The target is a DUF3907 domain-containing protein.

Target sequence: MSNSMVENQTEQVSAFLEEVIALMTNYVNYHSLPSLLKEAPTGDKNYYEGLLAAVRRLLVFCEEGLDACLILLNSQPFRKTAAEKTLYKIYHQVIAEFFSPKNDQWYENSRSAYTGKNSIVFQRTPPSSMVKVMKELEGKFQTMREELEYYETDYQTKMLHKY

Starting binder sequence: SDSSDDEEAALANLTPEERAALIRVSEALLALVEAQRINDEFFAVHQELLGLMGPRFAHMRARLQESVARGEYEKTARHARYFIRRLKQ

Backbone model:
Amino acid sequence: MSNSMVENQTEQVSAFLEEVIALMTNYVNYHSLPSLLKEAPTGDKNYYEGLLAAVRRLLVFCEEGLDACLILLNSQPFRKTAAEKTLYKIYHQVIAEFFSPKNDQWYENSRSAYTGKNSIVFQRTPPSSMVKVMKELEGKFQTMREELEYYETDYQTKMLHKY
Amino acid sequence: SDSSDDEEAALANLTPEERAALIRVSEALLALVEAQRINDEFFAVHQELLGLMGPRFAHMRARLQESVARGEYEKTARHARYFIRRLKQ
Repeated sequence: MSNSMVENQTEQVSAFLEEVIALMTNYVNYHSLPSLLKEAPTGDKNYYEGLLAAVRRLLVFCEEGLDACLILLNSQPFRKTAAEKTLYKIYHQVIAEFFSPKNDQWYENSRSAYTGKNSIVFQRTPPSSMVKVMKELEGKFQTMREELEYYETDYQTKMLHKY
Repeated sequence: SDSSDDEEAALANLTPEERAALIRVSEALLALVEAQRINDEFFAVHQELLGLMGPRFAHMRARLQESVARGEYEKTARHARYFIRRLKQ
């Protein structure tokens, strides 16, 4: 009656994705570019557009990851090898993207990374609403990065040794 | 992986005394690394933790050893936080 570690991780990841999707969806639904400029009238319009684009990009990856997790969790039997590949993909497309987005709207401060808190540094002055939502997201992303660390380094090595 | 399932069993089979010792030493390691105090005390605590873990936690032990050997101490902190969380579950 024991669940496999990978099945438990898939369940954890799906719950995490549901939470962060809800936060990001709510943010982008209620924080348009005009509303951000009302919030911070002297704000950098182009930077704000880039921030919203970065959140929307991450949201797409999260939604794709959640769909994949739900397919696996609804399958009988649970497909452990397929789940490992899915968790590897989520680590690199979702988790790693949050801490180092490809459009460089923010980055992770290496000194703050030791505590896993307050590590996100914006390239320019963000609106306060973005600071708030990023703080809500960071803790969840950091915990999941810790849970999935196997997929950063060990997964590919174990696949090579397996053959 | 099969070794991850072995570590789940090891966690379930810890005595209360073993669990408490692992938590205490892991938390000591974490506090030192979070303060960026990579000193003689840090390495002594690291060695004590590796000894307490033994072969039953081979994969977590290897992750800690590798991160320390490479000087990637932010990873050491992440590994320690993960292990502590598992010990407290």

All structures and effects on binding described here are computer predictions, not measurements.

Step 1 makes two edits to the starting binder, our first reference: E to Q at position 74 and R to K at position 85. In helix 5, E74 grazes the target's A113 and Y114, while R85 forms salt bridges with its E146 and E147. The pair is predicted to diminish binding, and no reliable pose emerges. Lysine may span two carboxylates less well than arginine, though either edit could be responsible.

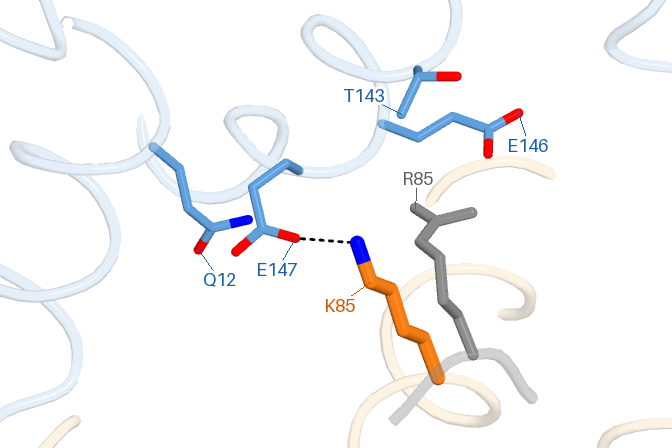
R to K at position 85 near target E146 and E147, with the old side chain gray, the new one orange and target residues blue. Here and below, any dashes link polar atoms that lie close in one sampled model; a bond that most other predictions lack is treated as absent in the text.

Step 2 changes S to Y at position 3, which has no stable target contact, and Y to Q at position 82, where the helix 5 tyrosine rests against target E146 and E147. The calculation strongly disfavors the result, leaving the binder's placement uncertain. Loss of the ring at position 82 is the likelier cause.

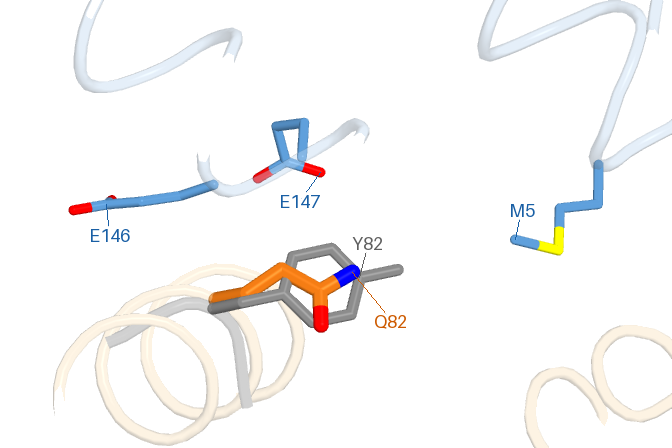
Y to Q at position 82, with target M5, E146 and E147.

Step 3 edits that tyrosine alone, Y to A at position 82, and is computed to be unfavorable. Alanine still touches target E146 but no longer E147. The binder shifts, gaining contacts through R78 and R85 while its V33 leaves target Y114. The ring probably helps set how the binder sits.

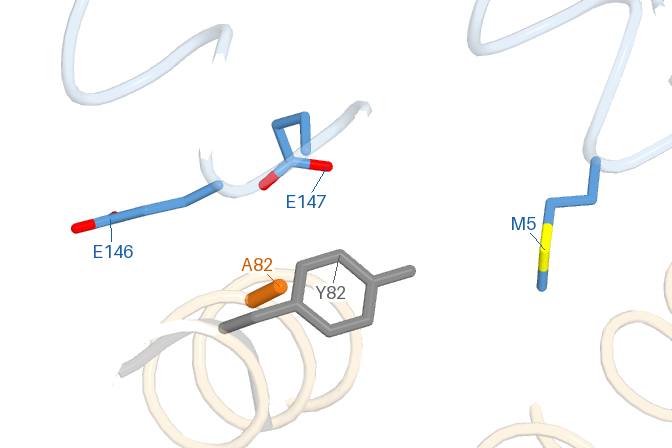
Y to A at position 82, beside target M5, E146 and E147.

Step 4 combines E to D at position 8 with E to Y at position 74. E8, in helix 1, lies against target M5, and E74 skims target A113 and Y114. Binding is predicted to diminish, with no dependable pose. Aspartate may be too short or tyrosine too bulky, but the effects cannot be separated.

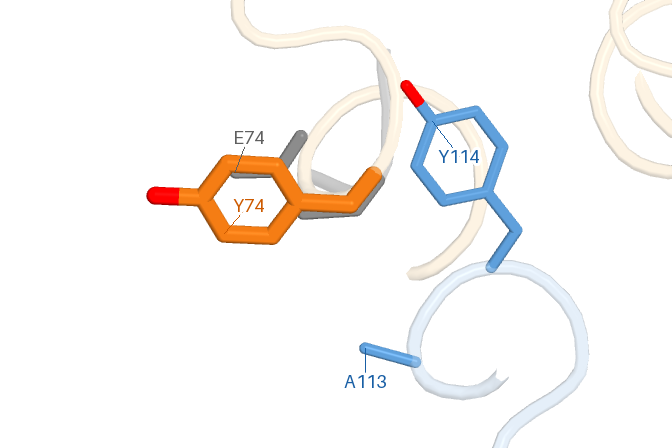
E to Y at position 74, next to target A113 and Y114.

Step 5 brings S to W at position 1 and R to Q at position 78. S1 only brushes target K80 and K158. R78, in helix 5, lies along target R145 and E146 and forms salt bridges with E149 and E152. This variant is computed to be highly unfavorable and cannot be placed reliably. If position 78 is the cause, its salt bridges outweigh any repulsion from target R145.

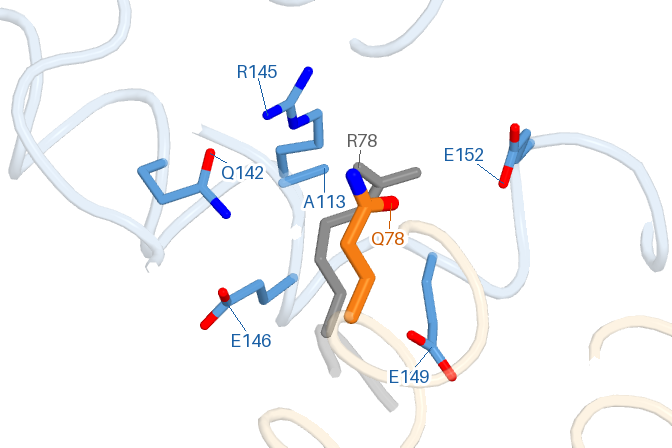
R to Q at position 78, among target R145, E146, E149 and E152.

Step 6 is a single edit, R to H at position 85, replacing the arginine that pairs with target E146 and E147. It is strongly disfavored by the calculation, and no clear pose remains. Histidine is shorter and mostly uncharged at neutral pH, so it probably cannot maintain those salt bridges.

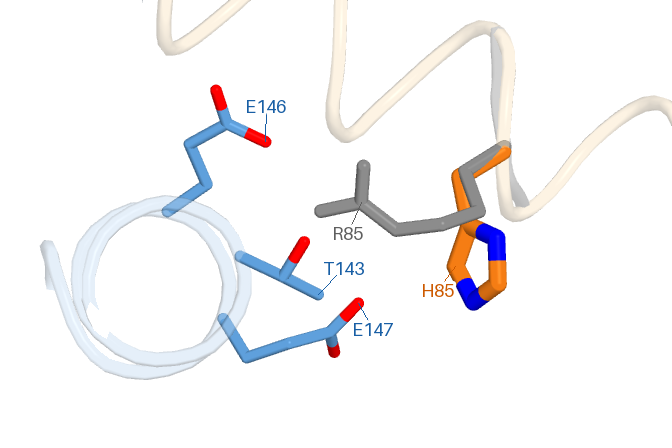
R to H at position 85, laid onto the reference pose near target T143, E146 and E147.

Step 7 makes Q to R at position 47, a helix 3 site with no lasting target contact, and E to G at position 74, on the fringe of target A113 and Y114. Predicted binding is essentially unchanged, so the starting design remains the reference. R47 finds no partner, G74 just reaches target Y114, and the binder's Q36 gains a hydrogen bond to the backbone of target R111. The glutamate at position 74 appears dispensable.

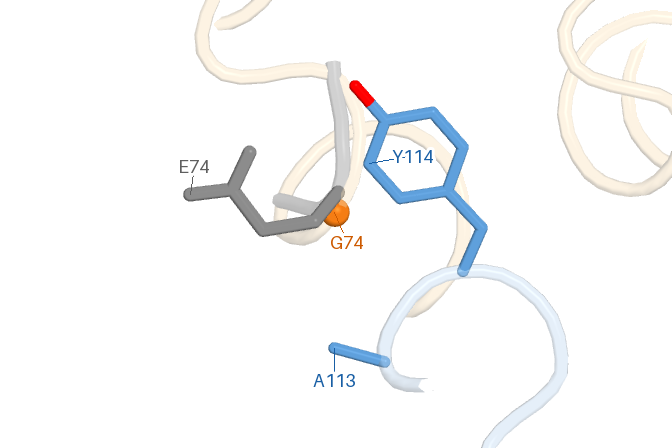
E to G at position 74, with target A113 and Y114.

Step 8 pairs E to L at position 74 with R to M at position 78, replacing the lightly engaged glutamate and the arginine that bridges to target E149 and E152. Together they are predicted to diminish binding sharply, and the pose becomes uncertain. Methionine offers length without charge, so this result, like step 5, suggests that position 78 needs its positive charge. Neither step tests that alone.

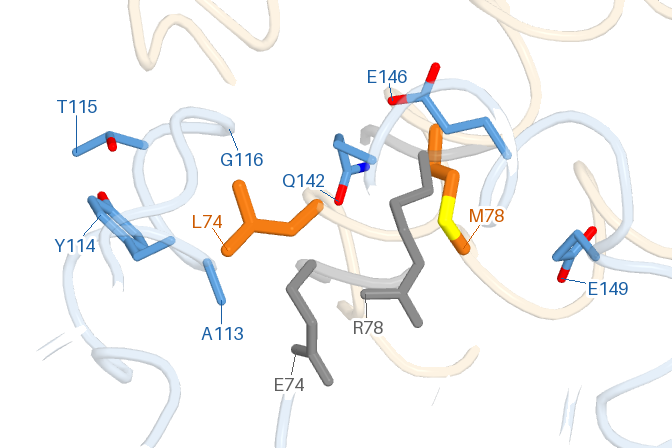
R to M at position 78 and E to L at position 74, near target A113, Y114, E146 and E149.

Step 9 tries S to D at position 1 and E to Q at position 34. S1 is in faint contact with target K80 and K158, while E34, in helix 2, leans on target T115. The calculation disfavors the pair. No trustworthy pose results, and the old contacts offer no clear explanation.

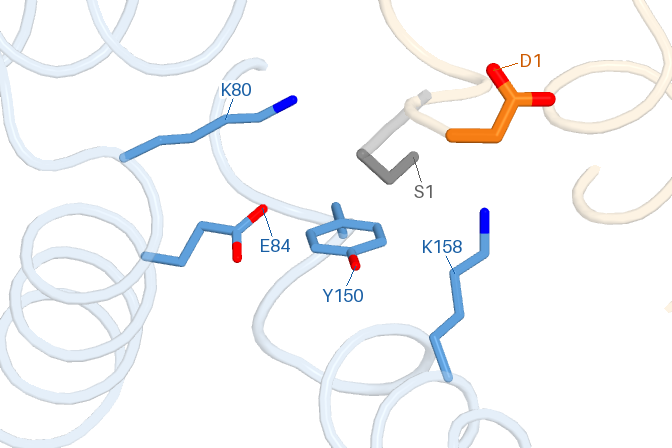
S to D at position 1, laid onto the reference pose with target K80, E84 and K158.

Step 10 changes E to W at position 8, the helix 1 residue that sits against target M5. The edit is predicted to boost binding, and this design becomes the reference. W8 keeps the M5 contact, adds one with target N8 and forms a hydrogen bond to the backbone of target N3. Elsewhere, the binder's R86 gains a salt bridge with target E147. The broad indole ring probably covers the target's N-terminal patch better than a glutamate can.

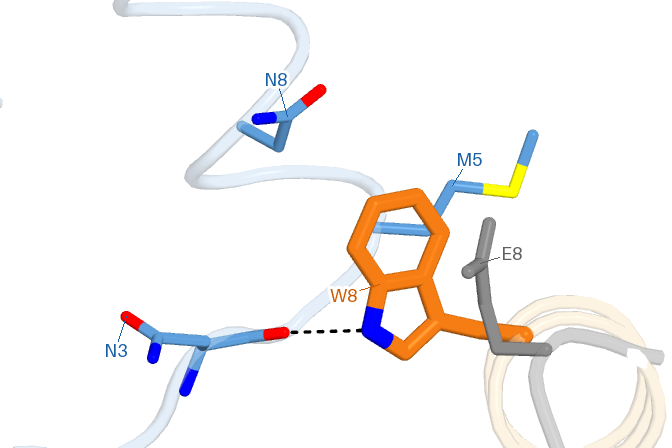
E to W at position 8, with target N3, M5 and N8.

Step 11, with W8 in place, makes R to G at position 81 and R to Y at position 85. R81 forms a salt bridge with target E146 and a hydrogen bond to the backbone of target Y114, while R85 pairs with target E146 and E147. The combination is computed to be very unfavorable, with no settled pose. Removing both arginines likely leaves this acidic patch short of positive partners, and glycine may also weaken helix 5.

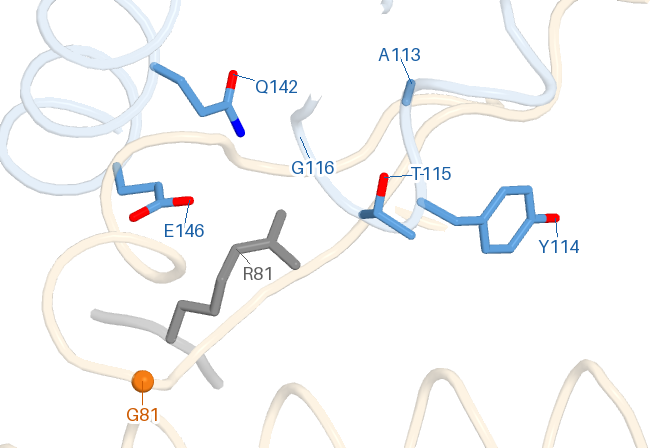
R to G at position 81, laid onto the reference pose near target Y114, T115 and E146.

Step 12 introduces A to E at position 69, in helix 4, and G to K at position 71, in the following loop. Neither old residue holds a contact with the target. The pair is favored by the calculation and joins W8 in the reference. The new side chains make no steady contact either, so the interface does not explain the gain. An effect on the binder's own fold is possible.

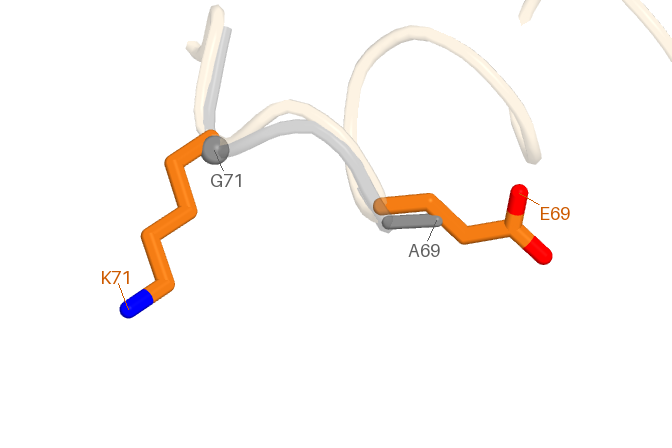
A to E at position 69 and G to K at position 71, with no target residue near enough to draw.

Step 13 edits H to R at position 79, where the helix 5 histidine rests on target E149. Binding is predicted to diminish greatly. R79 and the binder's R63 both gain salt bridges to E149, but its R78 loses packing on that residue, its K75 parts from target E152, and its H59 leaves target Y150. An extra arginine seems to crowd the site and disturb more useful contacts than it creates.

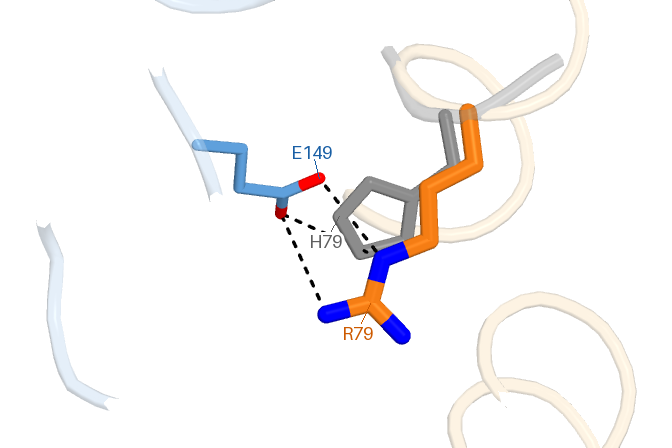
H to R at position 79, beside target E149.

Step 14 reverses two charges: E to R at position 34 and E to K at position 74. In the reference, these glutamates lie against target T115 and A113, respectively. The calculation heavily disfavors the change. K74 reaches target S110, A113 and Y114 and forms a hydrogen bond to the S110 backbone, but R34 only grazes Y114 and T115. Looser packing at position 34 may be the cost, or the added positive charge may suit the region around target R111 poorly.

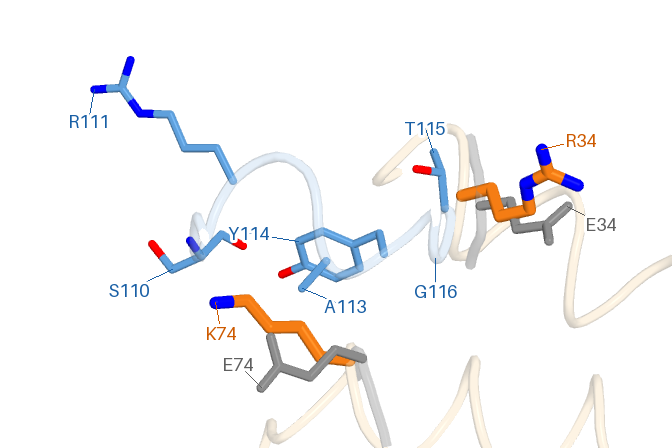
E to K at position 74 and E to R at position 34, with target S110, R111, A113, Y114 and T115.

Step 15 makes H to M at position 59 and E to A at position 74. H59, in helix 4, touches target Y150, and E74 touches target A113. This pair is computed to be favorable, and both edits enter the reference. M59 keeps the Y150 contact and A74 nestles against both A113 and Y114, although the binder's D5 loses its hydrogen bond to the backbone of target M5. Nonpolar side chains plausibly suit these two spots, but neither edit can take the credit alone.

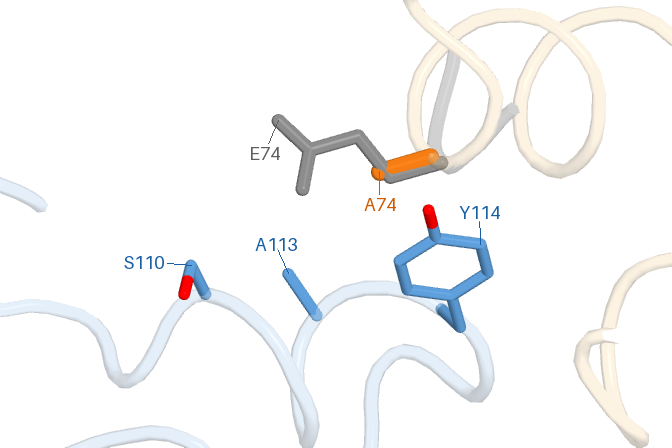
E to A at position 74, near target S110, A113 and Y114.

Step 16 changes R to V at position 81. Here the arginine forms hydrogen bonds to the backbones of target Y114 and T115, along with its salt bridge to E146. The edit is predicted to diminish binding severely, and the binder has no convincing placement. Valine's short, nonpolar side chain can supply none of those bonds, a likely reason that also fits the glycine in step 11.

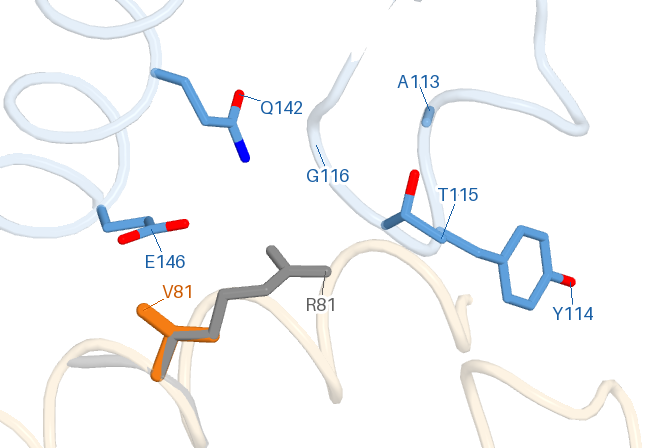
R to V at position 81, laid onto the reference pose beside target Y114, T115 and E146.

Step 17 combines R to M at position 63 with K to L at position 75. R63, in helix 4, lies on target Y150, while K75, in helix 5, touches target E149 and forms a salt bridge with E152. The variant is strongly disfavored by the calculation, and its pose is unresolved. Losing positive charge beside an acidic surface is a reasonable explanation, though each edit's share is unknown.

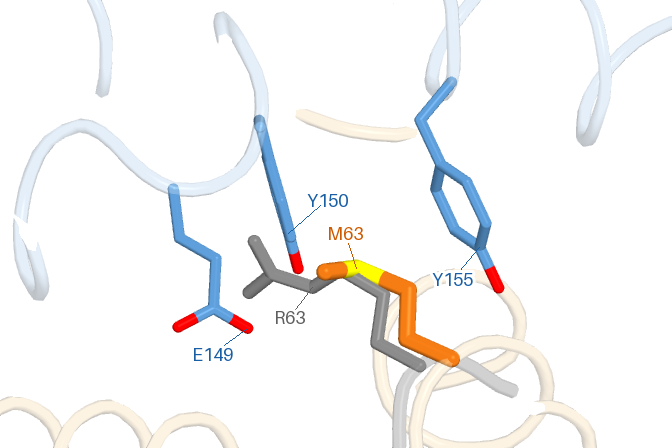
R to M at position 63, with target E149, Y150 and Y155.

Step 18 makes R to L at position 85, replacing the salt bridge partner of target E146 and E147. It is computed to be highly unfavorable and yields no reliable pose. Leucine suits a helix but cannot pair with a carboxylate. Since designs with lysine, histidine and tyrosine here also fall behind, the site probably depends on both arginine's charge and its long, forked shape.

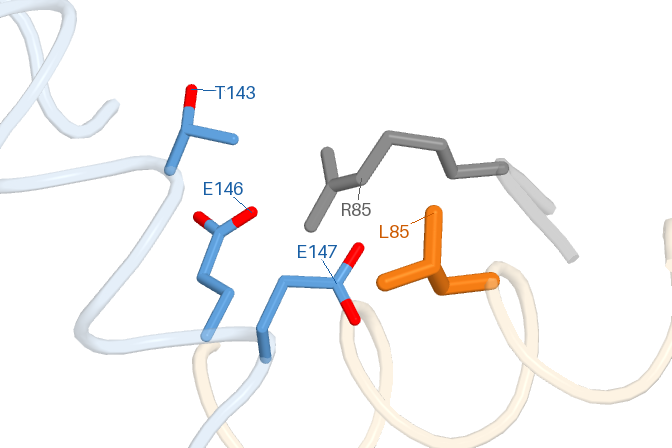
R to L at position 85, near target T143, E146 and E147.

The best design overall comes from step 15 and is predicted to bind far better than the start. It carries E to W at position 8, H to M at position 59, A to E at position 69, G to K at position 71 and E to A at position 74.

Final binder sequence: SDSSDDEWAALANLTPEERAALIRVSEALLALVEAQRINDEFFAVHQELLGLMGPRFAMMRARLQESVERKEYAKTARHARYFIRRLKQ

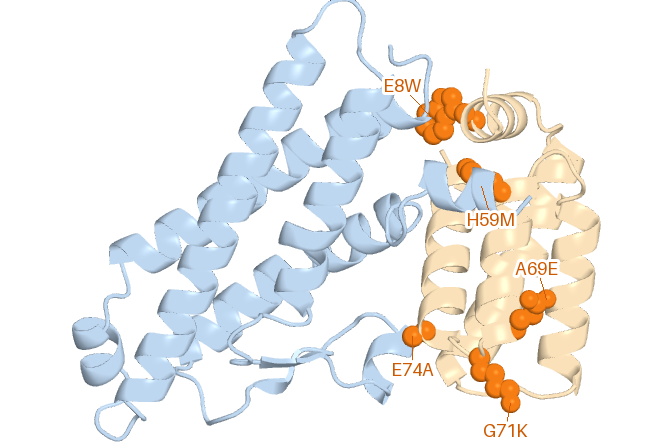
The final complex, with the target pale blue, the binder pale orange and the side chains that differ from the start as orange spheres.

Against this target, the predictions favor a positively charged helix 5 facing the target's acidic E146, E147, E149 and E152. The evidence is clearest for arginine at binder positions 81 and 85, where single edits are very costly. Paired edits also support keeping R78, and K75 together with R63 in helix 4. Among these charges, the calculation prefers tyrosine to alanine at position 82 and histidine to arginine at position 79.

Around that core, the predictions favor nonpolar packing. Tryptophan at binder position 8, against target N3, M5 and N8, is the one gain traced to a single edit. Methionine at position 59 on target Y150 and a small alanine at position 74 on target A113 and Y114 are favored as a pair, as are the binder's E69 and K71 away from the interface.

The predictions argue against removing the charges from that face of helix 5, shrinking Y82 or crowding another arginine onto target E149. The binder's E34 also seems best kept, although it is only ever edited alongside another position. A new salt bridge or hydrogen bond does not guarantee better predicted binding, especially when existing contacts are lost along the way.